Shaping a nanobody against a DUF4406 protein

The surface this nanobody covers is a patch of strands, helices and loops with both aromatic side chains and exposed backbone. It belongs to a DUF4406 domain-containing protein from Bacteroidales. Every structure and binding outcome here comes from computation, and none is measured.

The target sequence: MKWYISGKISGLPTDQVTAKFQQAEQQIRAFGHEPVNPINNGLGSEASWNEHLVADVALLLECDAIYLLKDWGDSRGSRIEANIAEECGLQIVHQPEYATYESRM

The starting nanobody: EVQLVESGGGVVQPGGSLRLSCAASGFFVSAVDMYWYRQAAGIERELIASIIRDGSTNYVDSVKGRFTISRDNSENTMYLQMNSLRAEDTGLYYCAAILLIRGTNTLYWYWGQGTLVTVSS

A model of the two together, with the target as the first chain:
Amino acid sequence: MKWYISGKISGLPTDQVTAKFQQAEQQIRAFGHEPVNPINNGLGSEASWNEHLVADVALLLECDAIYLLKDWGDSRGSRIEANIAEECGLQIVHQPEYATYESRM
Amino acid sequence: EVQLVESGGGVVQPGGSLRLSCAASGFFVSAVDMYWYRQAAGIERELIASIIRDGSTNYVDSVKGRFTISRDNSENTMYLQMNSLRAEDTGLYYCAAILLIRGTNTLYWYWGQGTLVTVSS
Repeated sequence: MKWYISGKISGLPTDQVTAKFQQAEQQIRAFGHEPVNPINNGLGSEASWNEHLVADVALLLECDAIYLLKDWGDSRGSRIEANIAEECGLQIVHQPEYATYESRM
Repeated sequence: EVQLVESGGGVVQPGGSLRLSCAASGFFVSAVDMYWYRQAAGIERELIASIIRDGSTNYVDSVKGRFTISRDNSENTMYLQMNSLRAEDTGLYYCAAILLIRGTNTLYWYWGQGTLVTVSS
């Protein structure tokens, strides 16, 4: 399945964003799925926030699932993408948190 | 109730073999993606193998060619065959499954308690 990577981009150093999304790509491949990384959507500084969103939503809607990074809730774009994914029937996958979860509840 | 129970851990010499089992209840192993993780002392859990719903498998480089993930749908159990074991394979081994929360499109992570594998000379 194709998994769209969704997380905070704005307000973070470029190298941190790139590394975070590359780690997510590696995770998704290890889960047995195909990552879709929106970081290089081809739009330049002339593009509005809405134009970036339209391009990213087009990528999202080609996917089967959204992969929500731990910081997704801090991102307006990720919150919008998550809502679109849910309403369009994509699967929603949260990045796992290993230290805080046990299945023997 | 969703439950995952690992077994089959133990002490082995380098080069030895073990087979880990993950008995599942509350869902069918054939209907979901399932995973093996391991955790060595002092480090974060790492994914090592996956078997997805269509039966395809994936491995991280450190175990590729030595470990085999499989499932038996009639026993509702996932396995990890570990061959050519090394000291660095020592750790707690966890099975995991990703399942839909009822009435949603949200996949949620479920974990077993872990089984200890010790590889010592």

Numbering runs sequentially along each chain, without an antibody scheme, and all substitutions are in the binder.

What do S50D and Y110L do to binding? They are predicted to weaken it. S50, in CDR2, hydrogen-bonds to the backbone of target A30 and rests against target F31, while Y110, in CDR3, has no lasting contact. The variant cannot be placed reliably. A charge may be unwelcome beside that ring, but either substitution could be responsible.

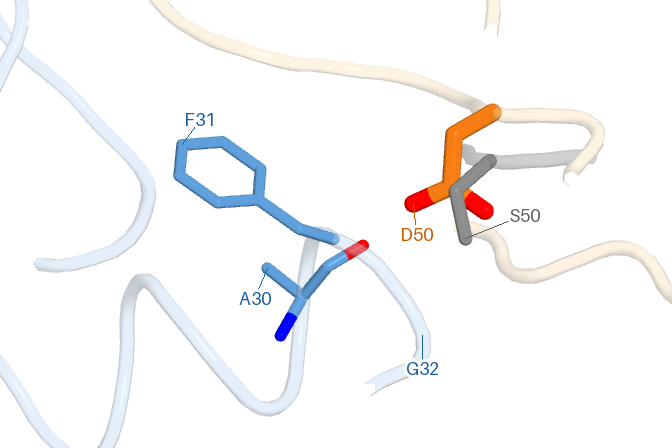
S50D beside target A30, F31 and G32, with the old side chain gray, the new one orange and the target blue. Dashes in these pictures mark polar contacts in a single prediction; the text follows the consensus of the predictions, so the two can differ.

What is the effect of N105L with Y110I? Negative, by prediction. N105, in CDR3, pairs its backbone with that of target I92. Leucine could in principle do the same, yet no clear binding arrangement emerges, and the two substitutions cannot be judged separately.

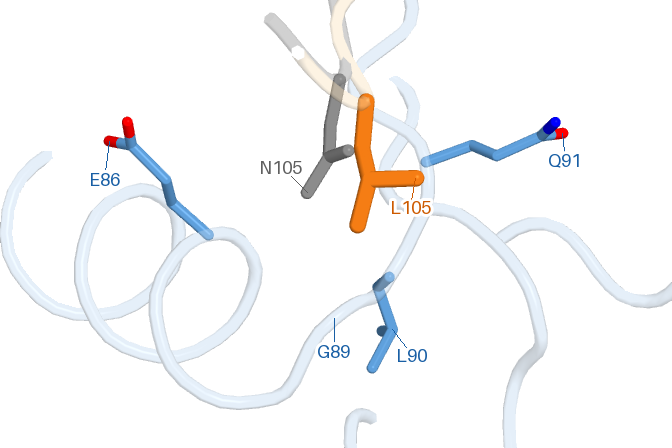
N105L near target E86, G89, L90 and Q91.

If L107Y goes in, is the complex more or less stable? About equally stable, as modelled. This CDR3 position keeps its backbone bond to target I92 and its packing against Q91, but loses target V93. The backbone bond may matter more than the side chain. Leucine stays.

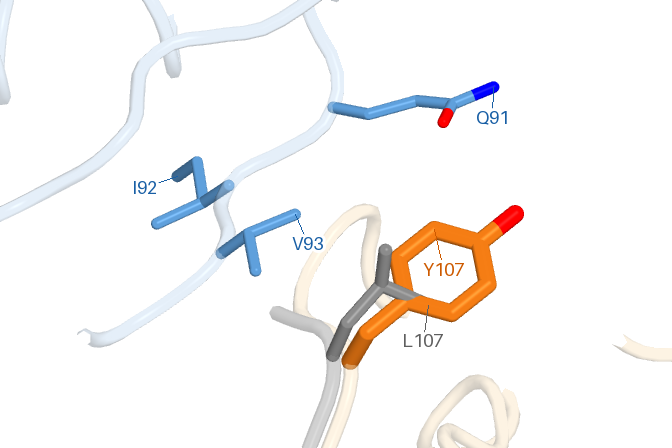
L107Y beside target Q91, I92 and V93.

What does N105W do to binding? It weakens predicted binding. The binder's position becomes uncertain, and with it the backbone bond to target I92. A bulky indole probably fits poorly where the small, polar asparagine sits.

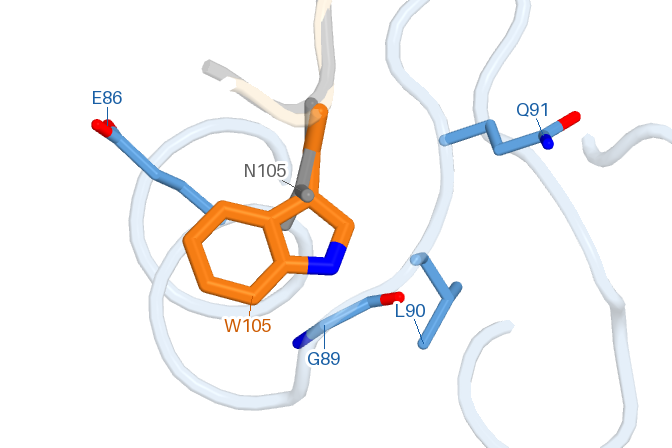
N105W near target E86, G89, L90 and Q91.

And the effect of I52Y? The computed effect is negative. I52, in CDR2, lies against target H33, whereas the tyrosine variant finds no dependable fit. The longer aromatic side chain may crowd that histidine.

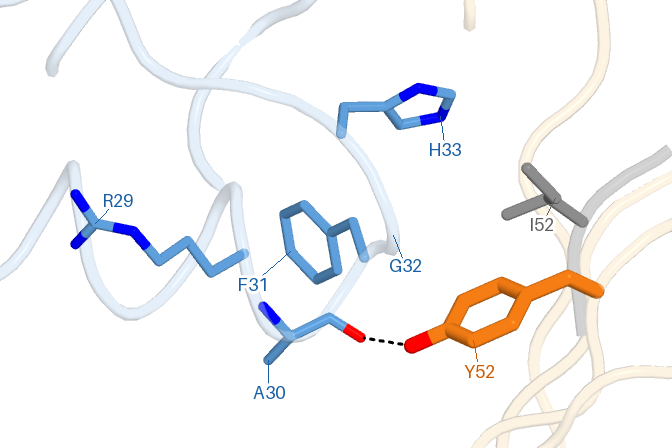
I52Y beside target residues R29 through H33.

Would I52L with W109F make the complex more or less stable? Less stable, in the prediction. Binder I52 meets target H33, and W109, in CDR3, lies against target F31 and P96 while hydrogen-bonding to the backbone of target H94. Phenylalanine cannot make that bond, but with the variant's contacts unresolved, leucine's different branching may matter too.

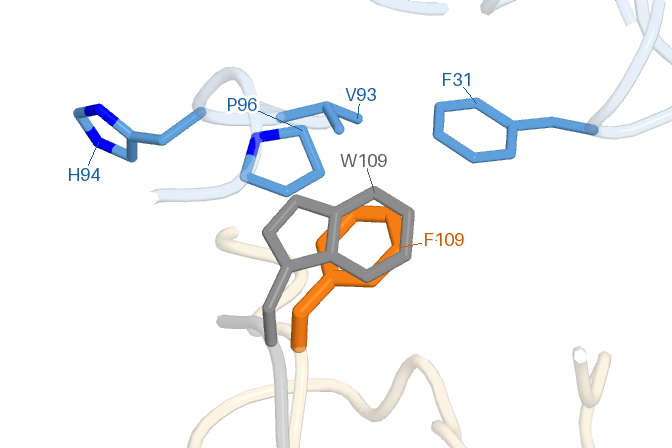
W109F among target F31, V93, H94 and P96.

What happens to binding when W109F comes with Y108L? It is expected to weaken. Binder Y108 has no persistent target contact, so suspicion falls on losing the tryptophan's packing and hydrogen bond. No trustworthy complex is available to confirm this.

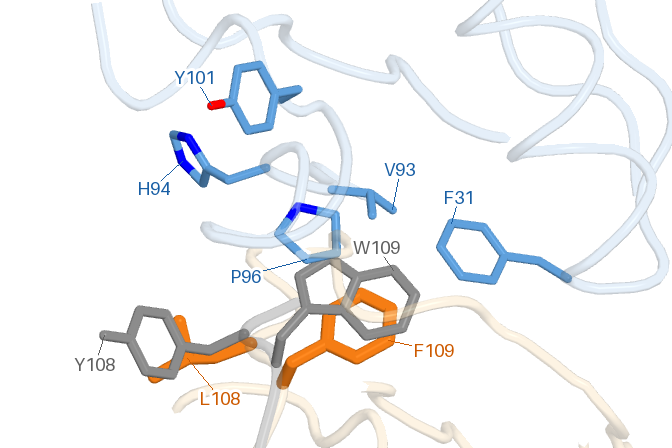
W109F and Y108L with target F31, V93, H94, P96 and Y101.

What is the effect of W109M alone? Negative, as computed, with no settled placement. Methionine is hydrophobic, but it offers neither a broad ring for target F31 and P96 nor a donor for target H94, which plausibly explains the loss.

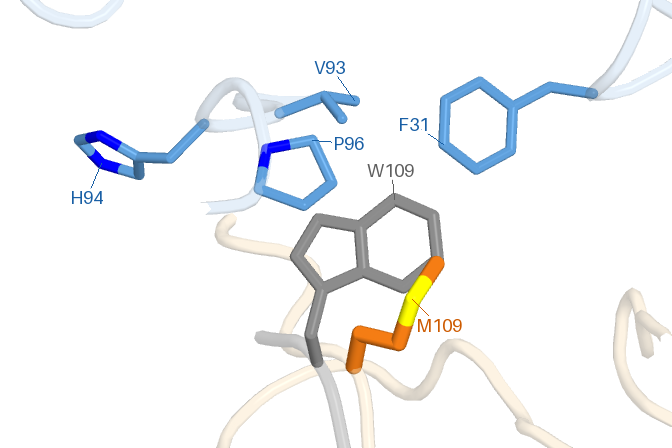
W109M among target F31, V93, H94 and P96.

Do D33F and T106Y leave the complex more or less stable? Less stable, by prediction. D33, in CDR1, hydrogen-bonds to target H33, and T106, in CDR3, only grazes target I92 and H94. The new contacts are uncertain, and either the missing polar group or the added bulk could be at fault.

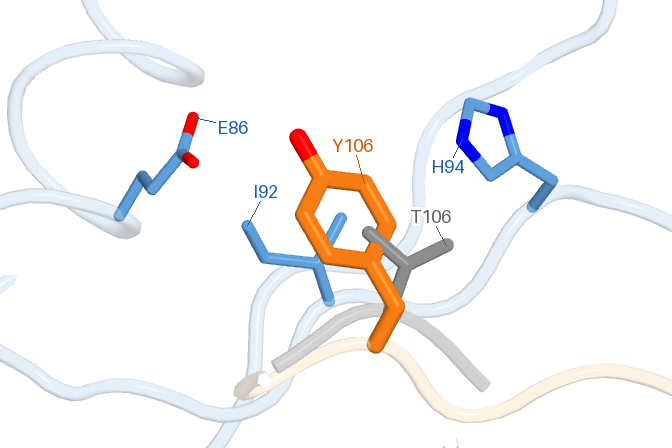
T106Y near target E86, I92 and H94.

What do S50V and Y108I do to binding? They weaken it in the model, leaving no reliable binding orientation. Valine lacks the hydroxyl that serine offers the backbone of target A30, a likely cost, though replacing binder Y108 could act indirectly. The starting sequence remains the best design so far.

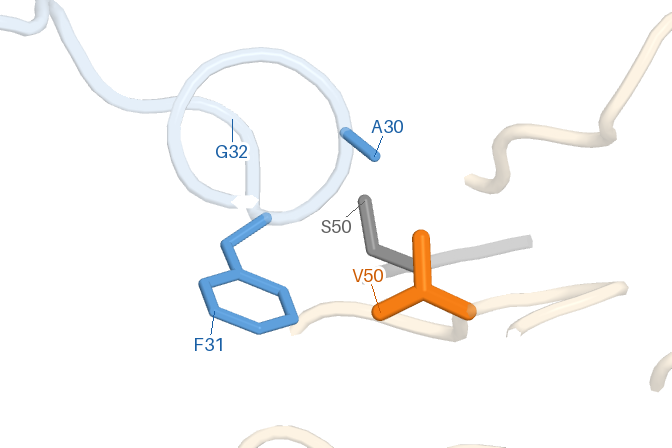
S50V beside target A30, F31 and G32.

What is the effect of L100R with Y108P? Strongly positive, by prediction. Neither original CDR3 residue holds onto the target; now the arginine just brushes target Q91, and the proline makes no steady contact. Elsewhere, binder I98 gains packing against target W3 and V93, while binder L107 loses its contact with V93. Proline restricts the backbone and may set the loop in a favorable shape, but the credit belongs to the pair. Both are carried forward.

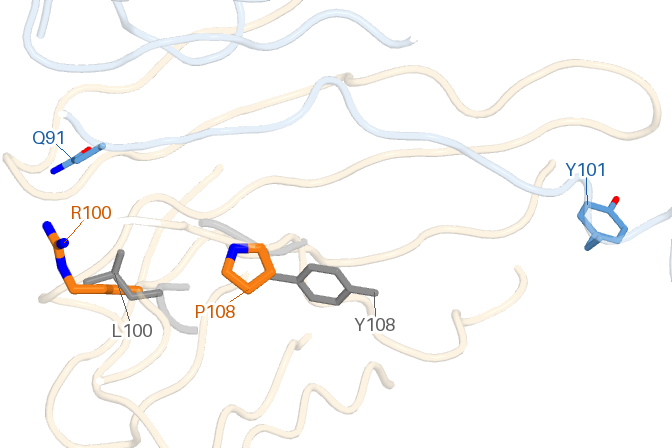
L100R and Y108P with target Q91 and Y101.

If F28T is added, is the complex more or less stable? More stable, as modelled. Neither residue at this CDR1 position engages the target steadily, so the contacts do not explain the gain. F28T joins the best design so far.

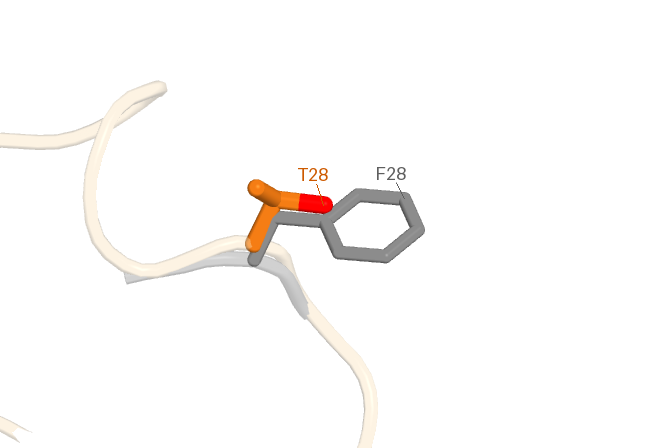
F28T, with no target residue near enough to draw.

What does R53P do to binding? It strengthens predicted binding. This CDR2 position has no lasting target contact before or after, and neighboring I52 actually loses its packing against target G32. Proline might steady the loop, though that is an inference. R53P is kept.

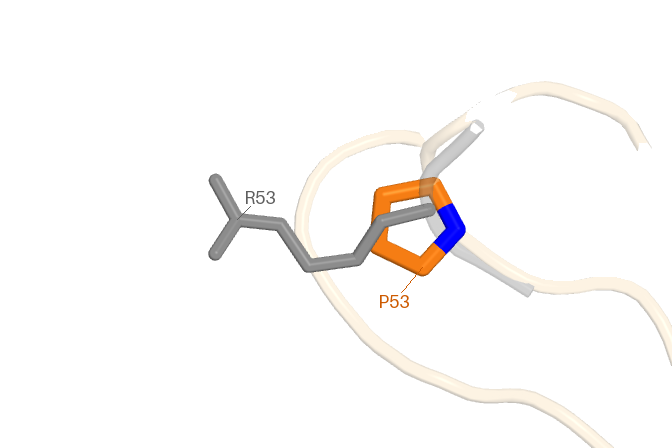
R53P, with no target residue within drawing range.

What is the effect of P108L? Negative, in the prediction. Neither side chain holds the target directly, but binder I98 loses its contact with target W3. This supports the idea that proline helps by shaping CDR3, and proline stays.

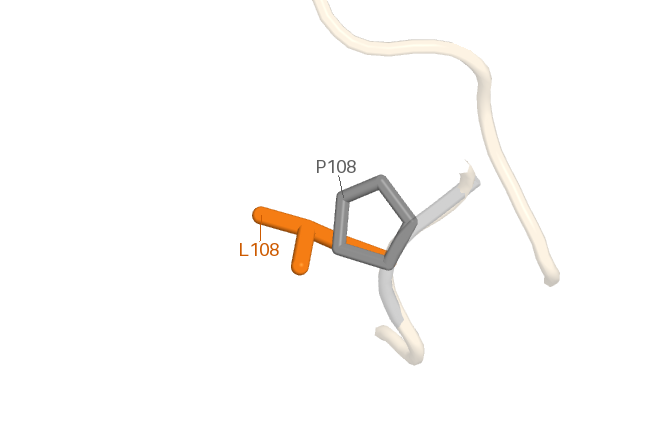
P108L, with no target residue close enough to show.

Would N105R with W109F make the complex more or less stable? Far less stable, as computed. In the best design so far, binder N105 hydrogen-bonds to the backbones of target E86 and L90, nestles against L90 and I92, and keeps its backbone pairing with I92. The variant has no credible placement. Arginine may be too long for that niche, and phenylalanine cannot bond to target H94, so both could contribute.

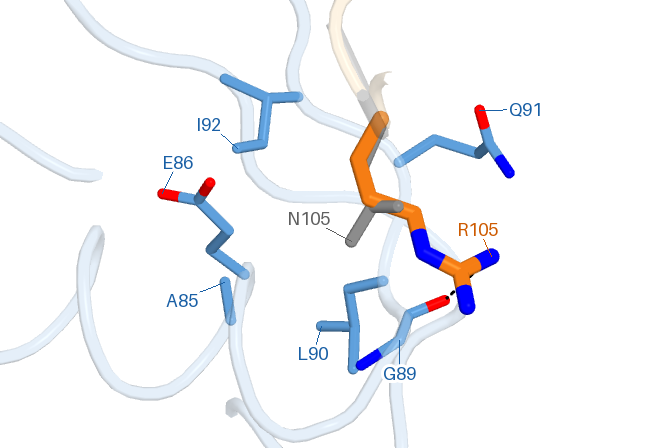
N105R among target A85, E86, G89, L90, Q91 and I92.

What does L107F do to binding? Nothing notable; predicted binding holds steady. Binder L107, by now back in contact with target V93, gives way to a ring that keeps only the packing against target Q91 and the backbone bond to I92. As with tyrosine, the exchange seems tolerated, and leucine is retained.

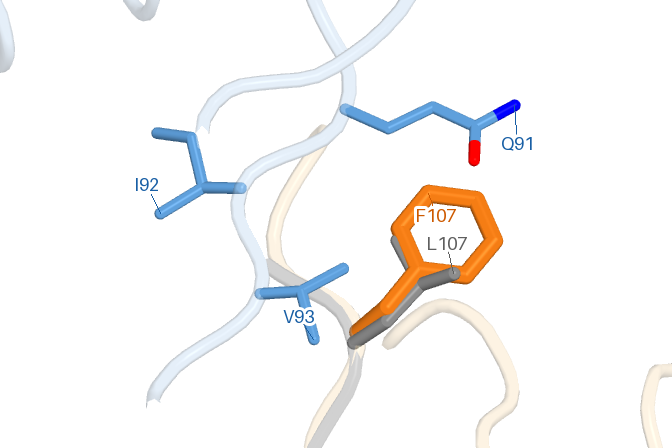
L107F beside target Q91, I92 and V93.

And the effect of D33Q? Strongly negative, by prediction. Glutamine still hydrogen-bonds to target H33, just as aspartate does, so the contacts alone do not explain the drop. Aspartate's negative charge or shorter reach may be what suits this spot.

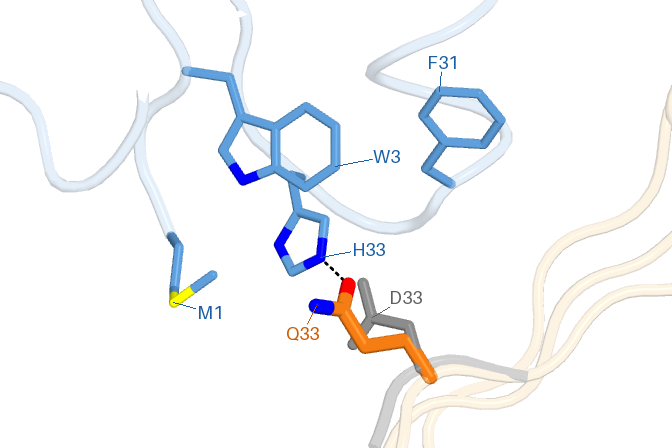
D33Q near target M1, W3, F31 and H33.

If W109F goes in by itself, is the complex more or less stable? Far less stable, as modelled. Phenylalanine still lies against target F31 and P96, but the bond to the backbone of target H94 disappears, and binder I98 and L107 both lose target V93. Tryptophan thus appears to supply a hydrogen bond and to support the packing around it.

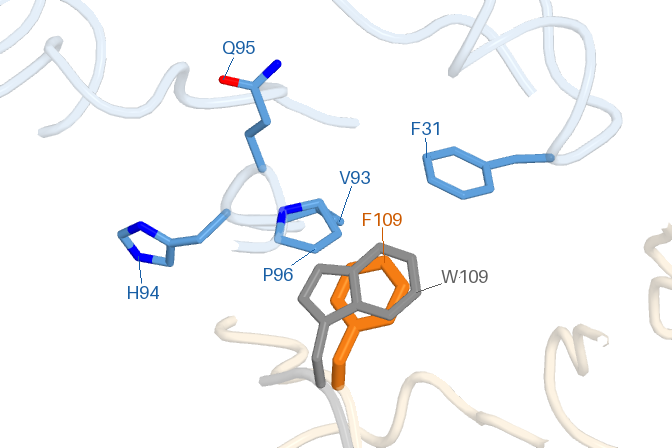
W109F among target F31, V93, H94, Q95 and P96.

What does W109I do to binding? It is predicted to weaken it greatly, and the binder has no well-defined position. Isoleucine lacks both the flat ring that meets target F31 and P96 and the NH that reaches target H94, so hydrophobicity alone seems insufficient.

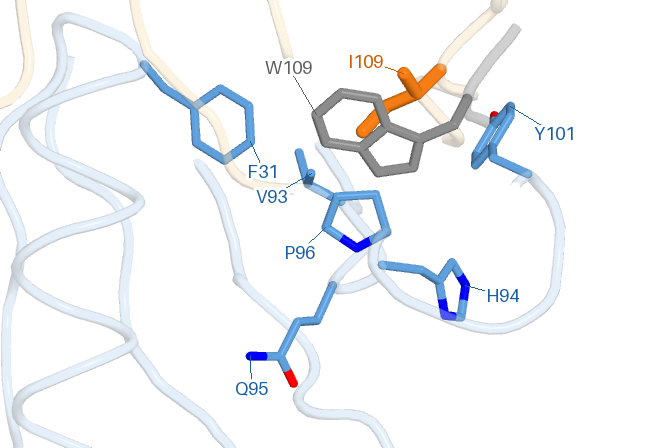
W109I among target F31, V93, H94, Q95, P96 and Y101.

The best design overall carries F28T, R53P, L100R and Y108P. It is predicted to bind far better than the start, with a confidently modelled interface.

Its sequence: EVQLVESGGGVVQPGGSLRLSCAASGFTVSAVDMYWYRQAAGIERELIASIIPDGSTNYVDSVKGRFTISRDNSENTMYLQMNSLRAEDTGLYYCAAILRIRGTNTLPWYWGQGTLVTVSS

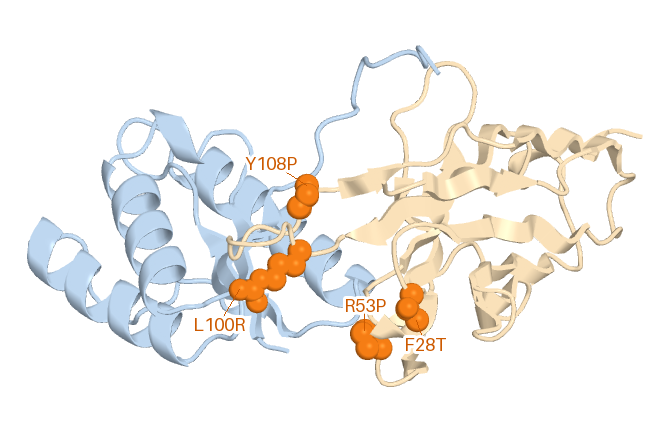
The whole final complex, with the target pale blue, the binder pale orange and the side chains that differ from the start as orange spheres.

So what does this target want from a binder? The predictions favor hydrogen bonds to its exposed backbone, surrounded by close packing. On the binder, that means tryptophan at 109 for target F31, P96 and H94, a compact asparagine at 105 for target E86, L90 and I92, and probably a small serine at 50 for target A30 and F31. Binder D33 and I52 suit target H33, while binder position 107 pairs with target I92 and accepts leucine or either aromatic tried. Binder I98 covers target W3 and V93, binder Y35 and L47 meet target F31, and framework Y37, R45 and W111 lie against target Y98, although no variant tests these positions.

Away from direct contact, the predictions favor threonine at binder position 28 and prolines at 53 and 108, the latter alongside arginine at 100. They disfavor large aromatics at 52 and 105, glutamine in place of the aspartate at 33, and smaller hydrophobic stand-ins for the tryptophan at 109.